# Side-chain changes in a nanobody designed against (R)-2-hydroxyglutarate dehydrogenase

A loop phenylalanine, flanked by a valine and acidic residues, marks the site addressed here on (R)-2-hydroxyglutarate dehydrogenase (hgdH) from Acidaminococcus fermentans. All structures and effects on binding are computed predictions, not measurements.

Target sequence: MKVLCYGVRDVELPIFEACNKEFGYDIKCVPDYLNTKETAEMAAGFDAVILRGNCFANKQNLDIYKKLGVKYILTRTAGTDHIDKEYAKELGFPMAFVPRYSPNAIAELAVTQAMMLLRHTAYTTSRTAKKNFKVDAFMFSKEVRNCTVGVVGLGRIGRVAAQIFHGMGATVIGEDVFEIKGIEDYCTQVSLDEVLEKSDIITIHAPYIKENGAVVTRDFLKKMKDGAILVNCARGQLVDTEAVIEAVESGKLGGYGCDVLDGEASVFGKDLEGQKLENPLFEKLVDLYPRVLITPHLGSYTDEAVKNMVEVSYQNLKDLAETGDCPNKIK

Starting nanobody: DVQLVESGGGLVQPGGSLRLSCAASGFDFSSYAVGWFRQAPGKEREFIGTISYSGTRTWYAVSEKGRFTISRDNSKNTLYLQMNSLRPEDTAVYYCARIIRTPEGYTYDYWGQGTLVTVSS

Predicted structure:
């Protein structure tokens, strides 16, 4: 089985090789994304491809894959919108994805951003990096054990975030559109209004549903406690970016942390040092550092998450090749 | 066996009101978000709105905001749609649907058979 893996970074190569010991595929890893006719033609002589979210399995590229004799389309992502699923099914491609790979990786990043904002570590360390060791009033902090932490979205990731904050001694409350059973030891499930009213820290772990729109609106922010911290490591579309900027500027939010932005493709993955950003809202967010912390979609960029993405992709391919089906088949 | 059974449809004059019900069985209704959809003849199924498990959060399609109200009574395992100021354009088969969590977000895994609403001048 010859497998072409797109969008592989140098630090990931050892993981791809180590995971393959159990499977024995003939793998080729390339840094390129599937985004042009030329990169689609790289699959000549390959039986399967493993895609990333910046790969475009559109009609043109799917036609090329069909002509080349590519048999299986795998993606090491939870999202599948980069694949024209309807056309791929019409052409007869079996497809599979990675529905989950490390809830801990994303939850940990959210907790990290929240704690950096609570304890002012970005502000403080940026000053000590310039040899300024003076202590000022902005560095004074509330201990997390004296905070109420609100978790919006109590799926796999939100529950891990709730467990971590509980282990740190915080009072943890959470909200979800479903009743979540079995969380009583570490989280009290409450209404959204109660999360907004009581929380010193709010972390967002809800999925984005287009019909439901953003969760973090001007009304949401108005109902939050003055000076509270907000973190979004889920989806950029969950947050009204302009509203958050206004809330930080006015002091309604004491801090904002995010790993995602609505429209992030215009900036994430690029070196734009010294340049004015095209999106003026992103320019304002960057200017609000250290009250605003931005990481560039790093939630799944961990040893365990990459290992799981690759192992599940290899297993999906094995299952599809041996039986014609797999638990993670894209329908 | 999950079942969703819509009722309360019928013929109504423009400007009138109608209340639809959706009776749920075969699952723990009070733990699930649920929603309403409609499908006019020759058109695609159209989202109306969603309500959370407790009924404390609701979402509505922009075109329907202000005229329609979604509610639930968990003690009766019943979802409701109150429709006011009805127009001929509201003529459709109305469906309730159960929402489930998926790795990608949410989806609708069970649908009722539908109830026909006709708004005729």
């Amino acid at each position: 089985m010859k497998v072409l893996c797109y969008g592989v970074r140098d630090v990931e190569l050892p993981i791809f090789e180590a995971c393959n010991k159990e499977f024995g595929y003939d793998i080729k890893c390339v840094p390129d994304y599937l985004n042009t006719k030329e990169t689609a033609e790289m699959a000549a002589g390959f039986d399967a491809v493993i895609l990333r979210g910046n790969c475009f399995a559109n009609k043109q590229n799917l036609d090329i894959y069909k002509k080349l004799g590519v048999k299986y389309i795998l993606t090491r992502t939870a999202g599948t919108d980069h694949i024209d699923k309807e056309y791929a099914k019409e052409l007869g491609f079996p497809m599979a994805f990675v529905p989950r790979y490390s809830p801990n990786a994303i939850a940990e990043l959210a907790v990290t951003q929240a704690m950096m904002l609570l304890r002012h570590t970005a502000y403080t360390t940026s000053r000590t990096a310039k040899k300024n060791f003076k202590v000022d009033a902005f560095m004074f902090s509330k201990e997390v054990r004296n905070c109420t932490v609100g978790v919006v979205g109590l799926g796999r990731i939100g529950r891990v975030a709730a467990q971590i904050f509980h282990g740190m001694g915080a009072t943890v409350i959470g909200e979800d559109v479903f009743e979540i059973k079995g969380i009583e030891d570490y989280c009290t499930q409450v209404s959204l209004d109660e999360v907004l009213e009581k929380s010193d820290i709010i972390t967002i772990h809800a999925p984005y549903i287009k019909e439901n729109g953003a969760v973090v609106t001007r009304d949401f922010l108005k109902k939050m406690k003055d000076g509270a911290i907000l973190v979004n490591c889920a989806r950029g579309q969950l947050v009204d970016t302009e509203a958050v900027i206004e809330a930080v500027e006015s002091g309604k939010l004491g801090g904002y942390g995010c790993d995602v932005l609505d429209g992030e493709a215009s900036v994430f993955g690029k070196d734009l040092e010294g340049q004015k950003l095209e999106n003026p809202l992103f320019e304002k967010l960057v200017d609000l550092y250290p009250r605003v912390l931005i990481t560039p979609h790093l939630g799944s960029y961990t040893d365990e998450a990459v290992k799981n993405m690759v192992e599940v992709s290899y297993q999906n391919l094995k299952d599809l090749a041996e039986t014609g089906d797999c638990p993670n088949k894209i329908k | 066996d999950v079942q969703l059974v819509e009722s309360g449809g019928g013929l109504v004059q423009p400007g009138g009101s109608l209340r639809l019900s959706c009776a749920a069985s075969g699952f723990d209704f009070s733990s699930y978000a649920v929603g309403w959809f409609r499908q006019a003849p020759g058109k695609e199924r159209e989202f109306i709105g969603t309500i959370s498990y407790s009924g404390t959060r609701t979402w509505y399609a922009v075109s329907e905001k202000g005229r329609f109200t979604i509610s639930r009574d968990n003690s009766k395992n019943t979802l409701y749609l109150q429709m006011n100021s009805l127009r001929p354009e509201d003529t459709a088969v109305y469906y309730c649907a159960r929402i489930i969590r998926t790795p990608e977000g949410y989806t609708y895994d069970y649908w009722g058979q539908g109830t026909l609403v006709t708004v005729s001048s």

Numbering runs sequentially along each chain and follows no antibody scheme. In the starting model, the binder's three complementarity-determining regions (CDRs) converge on target Val177 and Phe178. Around them, binder Asp28, Arg57 and Arg101 form salt bridges with target Lys181, Glu175 and Asp176, respectively. Each variant is made from, and compared with, the best design so far, called the template. All changes are in the binder.

## 1. Tyr53→Gln

Tyr53 in CDR2 lies against target Val177, Phe178 and Glu179, and shares a backbone hydrogen bond with Val177. The variant ranks far worse and is dropped.

Glutamine still touches Phe178 and Glu179 and hydrogen-bonds to the Glu179 backbone, but leaves Val177. The binder shifts, gaining framework contacts with target Lys210 and Glu211 while losing its Asp28 salt bridge and its Ser31 backbone bond to Glu179. The flat ring probably helps hold the CDRs in register with the target loop.

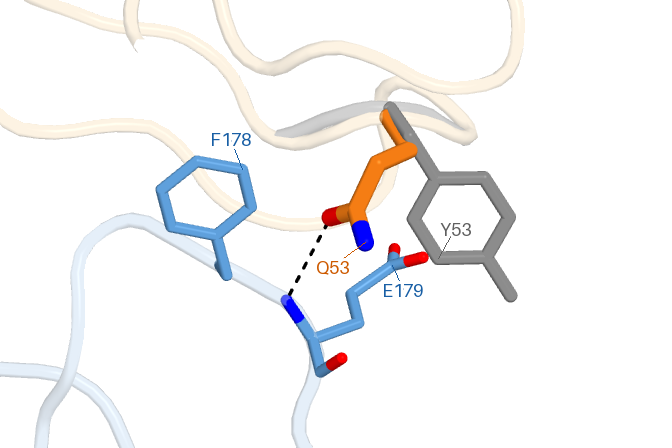
Tyr53→Gln near target Phe178 and Glu179, with the old binder laid onto the new pose, the old side chain gray, the new one orange and target residues blue. Only one of the repeated predictions is pictured each time, with dashes for its possible hydrogen bonds; only those that persist from model to model count as bonds in the text.

## 2. Leu116→Gln

Framework Leu116 makes no lasting contact with the target. Predicted binding is essentially unchanged, and the template stays. Glutamine is also out of contact, which probably explains the tolerance, although binder Tyr32 and Ala33 lose touch with the target loop.

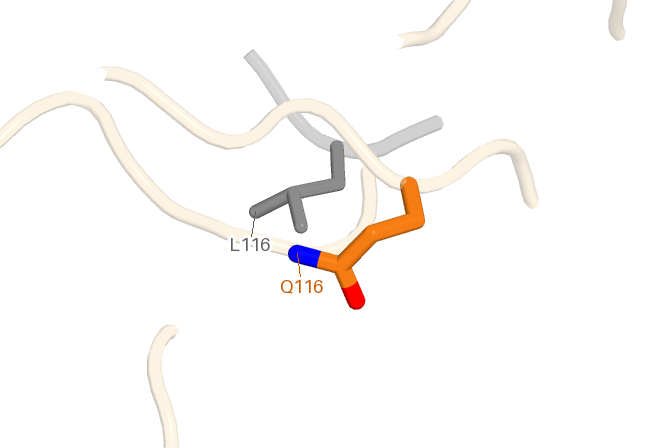
Leu116→Gln, with no target residue near enough to draw.

## 3. Phe47→Tyr

Framework Phe47 rests against target Glu211, in a helix. The change is predicted to boost binding, and this variant becomes the template. Tyrosine keeps the same contact. A ring bearing a polar group may suit the acidic neighbor better, though no new hydrogen bond appears.

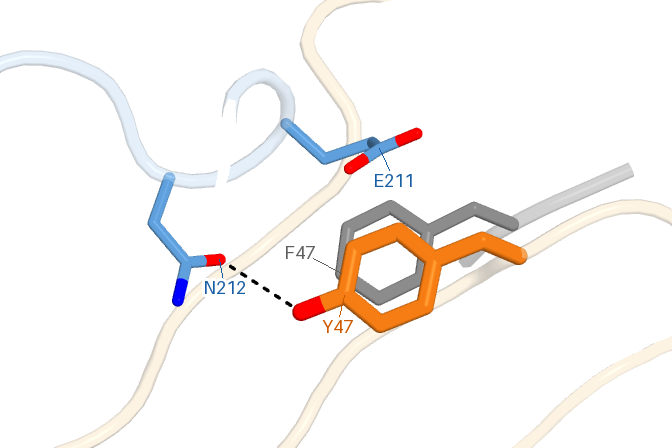
Phe47→Tyr beside target Glu211 and Asn212.

## 4. Ile100→Val

Ile100 in CDR3 only grazes target Phe178. The variant ranks level with the template and is not kept. Valine grazes the same ring, while binder Ala33 loses contact with it. The methyl group removed seems to contribute little.

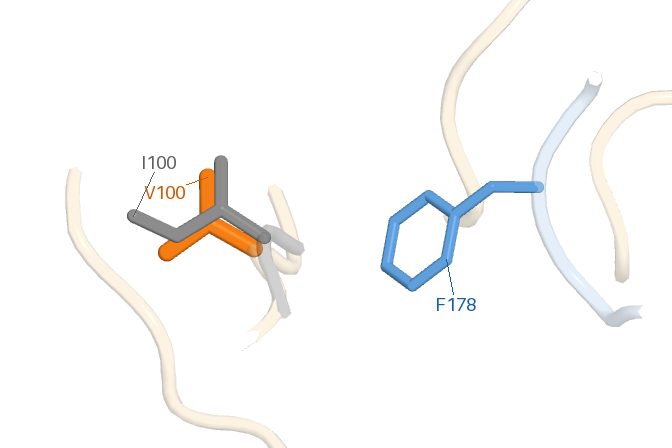
Ile100→Val near target Phe178.

## 5. Thr56→Gln/Trp59→Asp/Tyr106→Met

In CDR2, Thr56 brushes target Ser191, and Trp59 lies against Val177 and Asn212. Tyr106 in CDR3 meets target Val177, Phe178, Pro207 and Ile209. Together the changes leave predicted binding about the same, and none is carried forward.

Gln56 settles against Ser191, Asp59 keeps only Asn212, and Met106 retains the tyrosine's nonpolar partners. Elsewhere, binder Val62 gains a backbone hydrogen bond to target Glu211, while losses include the Asp28 salt bridge. Gains and losses may cancel, so no single change can be called neutral.

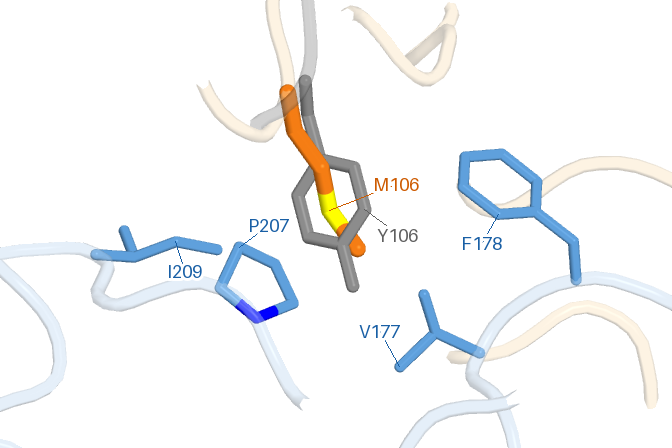
Tyr106→Met among target Val177, Phe178, Pro207 and Ile209.

## 6. Pro41→His

Framework Pro41 lies outside the interface. The ranking hardly moves, so proline stays. Histidine does not reach the target either, and added CDR3 contacts with target Phe97 and Thr80 bring no evident benefit.

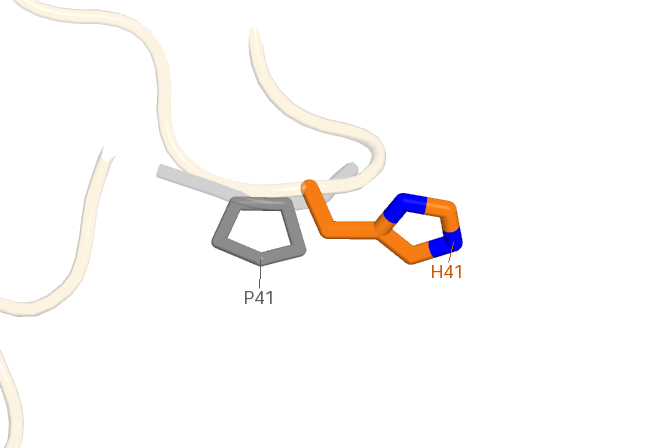
Pro41→His, with no target residue in drawing range.

## 7. Ala40→Pro/Ile99→Met

Framework Ala40 has no target partner, whereas Ile99 in CDR3 touches target Phe178. This pair ranks better, and both changes enter the template.

Met99 still meets Phe178, and Pro40 remains out of contact. Flexible, unbranched methionine may fit the aromatic ring more closely, or proline may stiffen a framework turn. The variant does not separate these possibilities.

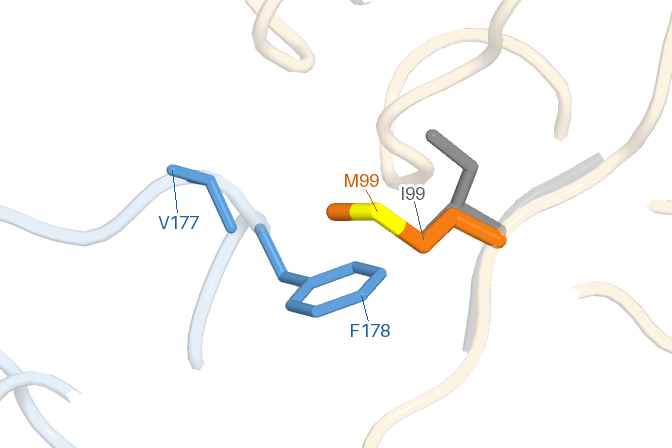
Ile99→Met beside target Val177 and Phe178.

## 8. Gly35→Ala/Arg45→Pro/Tyr47→Trp

Gly35 in CDR1 and framework Arg45 make no persistent target contact, while Tyr47 leans on target Glu211. Predicted binding holds steady, and the template is retained. Trp47 preserves the Glu211 contact and the other new residues add none, although binder Glu104 loses its hydrogen bond to target Thr80. Position 47 appears to have room for a larger ring.

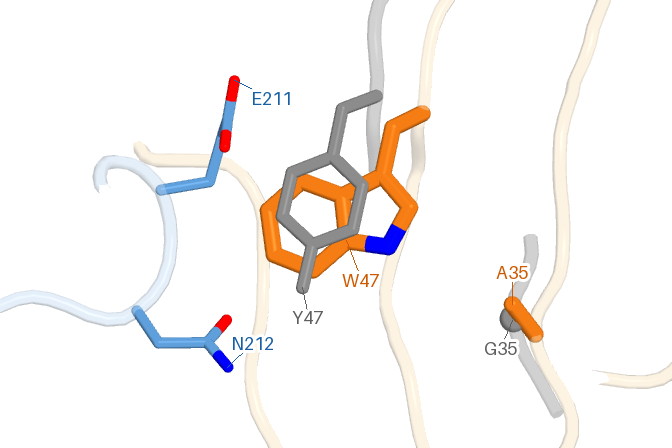
Tyr47→Trp and Gly35→Ala, with target Glu211 and Asn212.

## 9. Phe37→Val/Pro41→His

Neither Phe37 nor Pro41, both in the framework, engages the target. The variant ranks about the same and is set aside. The replacements also stay clear of the target. Binder Tyr53 eases off target Val177 and the Glu104 bond to target Thr80 again disappears, suggesting that this bond matters little.

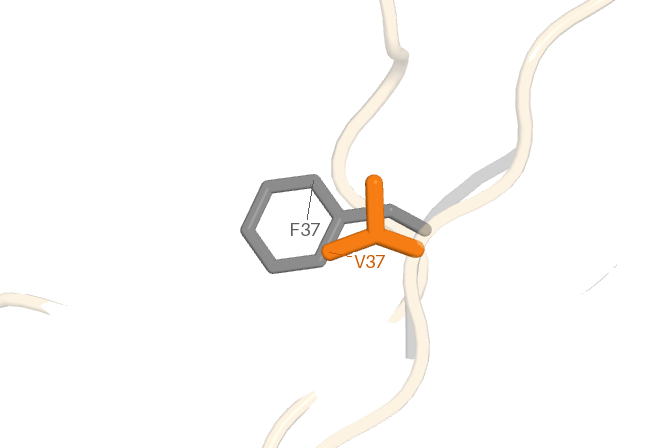
Phe37→Val, with no target residue close enough to show.

## 10. Pro40→Ala/Tyr47→Trp/Thr69→Ser/Trp111→Arg

Of these framework residues, only Tyr47 touches the target, at Glu211. The combination is predicted to diminish binding and is discarded.

Trp47 keeps that contact, the others make none, and binder Ala33 loses target Phe178. That loss also occurred without penalty in variant 4, so the contacts do not explain the result. Removing Pro40, or placing a charge where Trp111 typically supports the base of CDR3, could unsettle the binder.

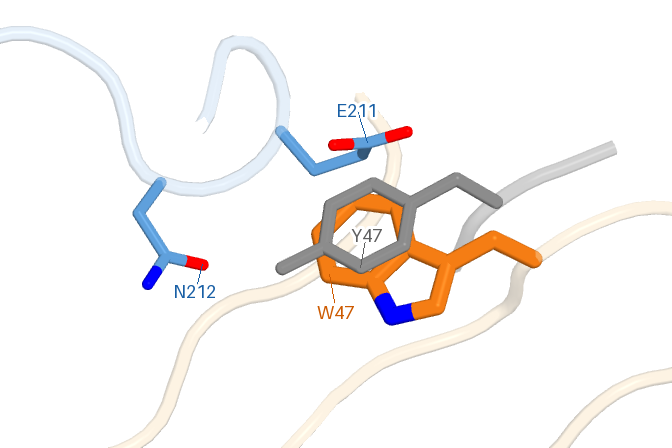
Tyr47→Trp beside target Glu211 and Asn212.

## 11. Tyr53→His

In the current template, Tyr53 of CDR2 touches target Val177, Phe178, Glu179 and Gln189, and retains its backbone bond to Val177. The change has no appreciable effect on predicted binding, and tyrosine stays.

Histidine gives up Gln189 but keeps the rest, including the backbone bond. Set against glutamine in variant 1, this suggests that an aromatic ring matters more here than the tyrosine hydroxyl.

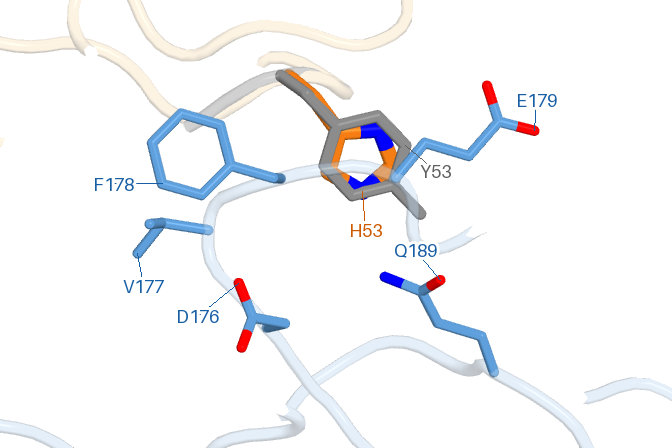
Tyr53→His with target Asp176, Val177, Phe178, Glu179 and Gln189.

## 12. Val62→Asp

Framework Val62 has no stable target partner in the template. The variant ranks on a par with it and is not adopted. Aspartate finds no partner either, and its charge is probably accommodated by solvent.

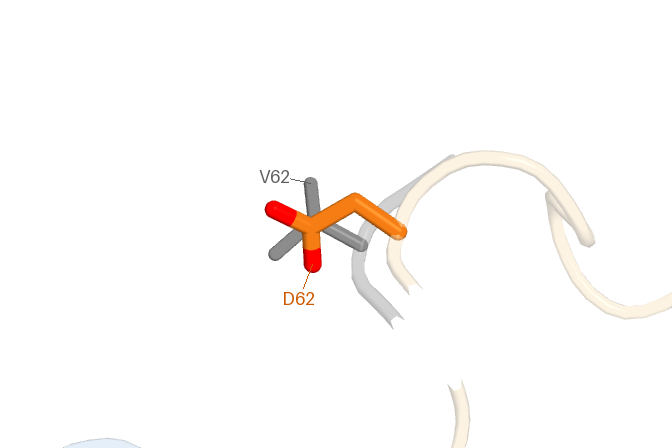
Val62→Asp, with no target residue near enough to appear.

## 13. Tyr47→Trp/Glu64→Val/Thr69→Ser

Tyr47 sits against target Glu211, while Glu64 and Thr69, also in the framework, lie off the interface. The set is predicted to boost binding slightly and becomes the template.

Trp47 maintains the Glu211 contact, and Val64 and Ser69 add none, so the contacts leave the small gain unexplained. Trp47 and Ser69 were also in variant 10, which makes its changes at positions 40 and 111 the likelier causes of that decline.

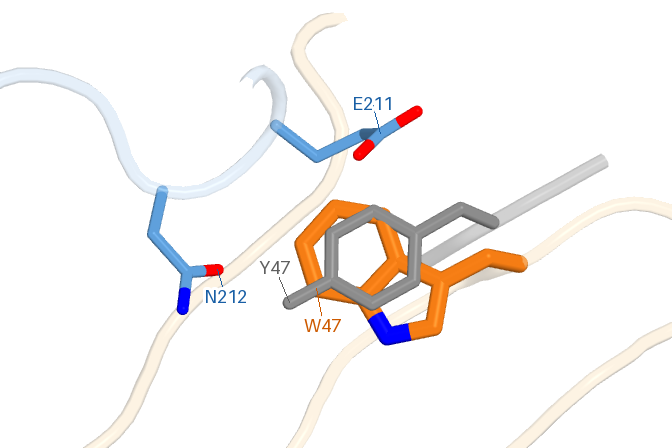
Tyr47→Trp next to target Glu211 and Asn212.

## 14. Ala33→Ile

Ala33 in CDR1 nestles against target Val177 and Phe178. With isoleucine the design ranks worse, so alanine is kept. Ile33 touches the same residues, but binder Arg101 loses contact with target Gly155 and Phe178. The bulkier, branched side chain probably crowds the space around Phe178 at the arginine's expense.

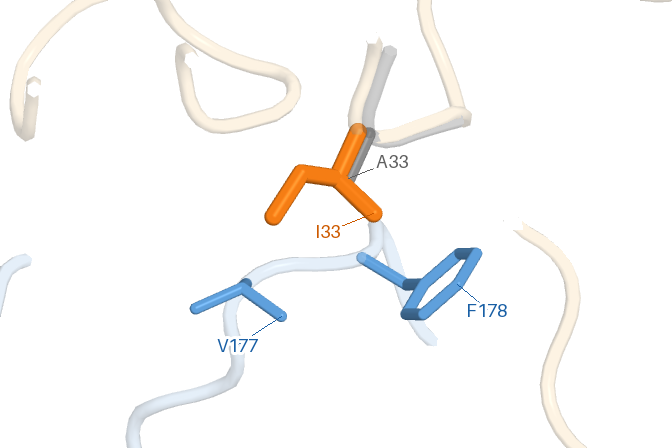
Ala33→Ile against target Val177 and Phe178.

## Final design and preferences of the site

The best design is variant 13, which differs from the start by Ala40→Pro/Phe47→Trp/Glu64→Val/Thr69→Ser/Ile99→Met. It ranks far better than the starting nanobody, and its interface is predicted with confidence.

Final sequence: DVQLVESGGGLVQPGGSLRLSCAASGFDFSSYAVGWFRQPPGKEREWIGTISYSGTRTWYAVSVKGRFSISRDNSKNTLYLQMNSLRPEDTAVYYCARMIRTPEGYTYDYWGQGTLVTVSS

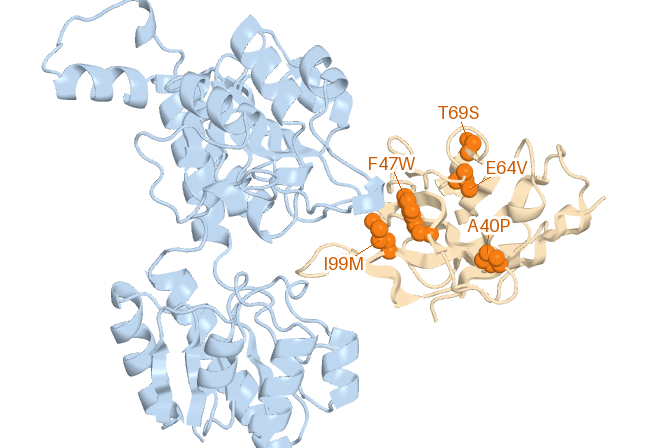
The final complex, with the target pale blue, the binder pale orange and side chains that differ from the start as orange spheres.

The predictions favor a close, largely nonpolar enclosure of target Val177 and Phe178. On the binder, this means a small residue at 33, an aromatic ring at 53, and hydrophobic side chains at 99 and 106. Met99 is favored together with Pro40, though their shares are unresolved. At binder position 47, facing target Glu211, tyrosine ranks above phenylalanine, and tryptophan is accommodated but appears only alongside other changes.

Around this core, the best design keeps the salt bridges from binder Asp28, Arg57 and Arg101, none of which was varied, and the backbone bonds from Ser31 and Tyr53 to target Glu179 and Val177. Most framework changes outside the interface make little predicted difference. The predictions argue against a flexible polar residue such as glutamine at 53, added bulk at 33 and, less certainly, the loss of Pro40 or Trp111.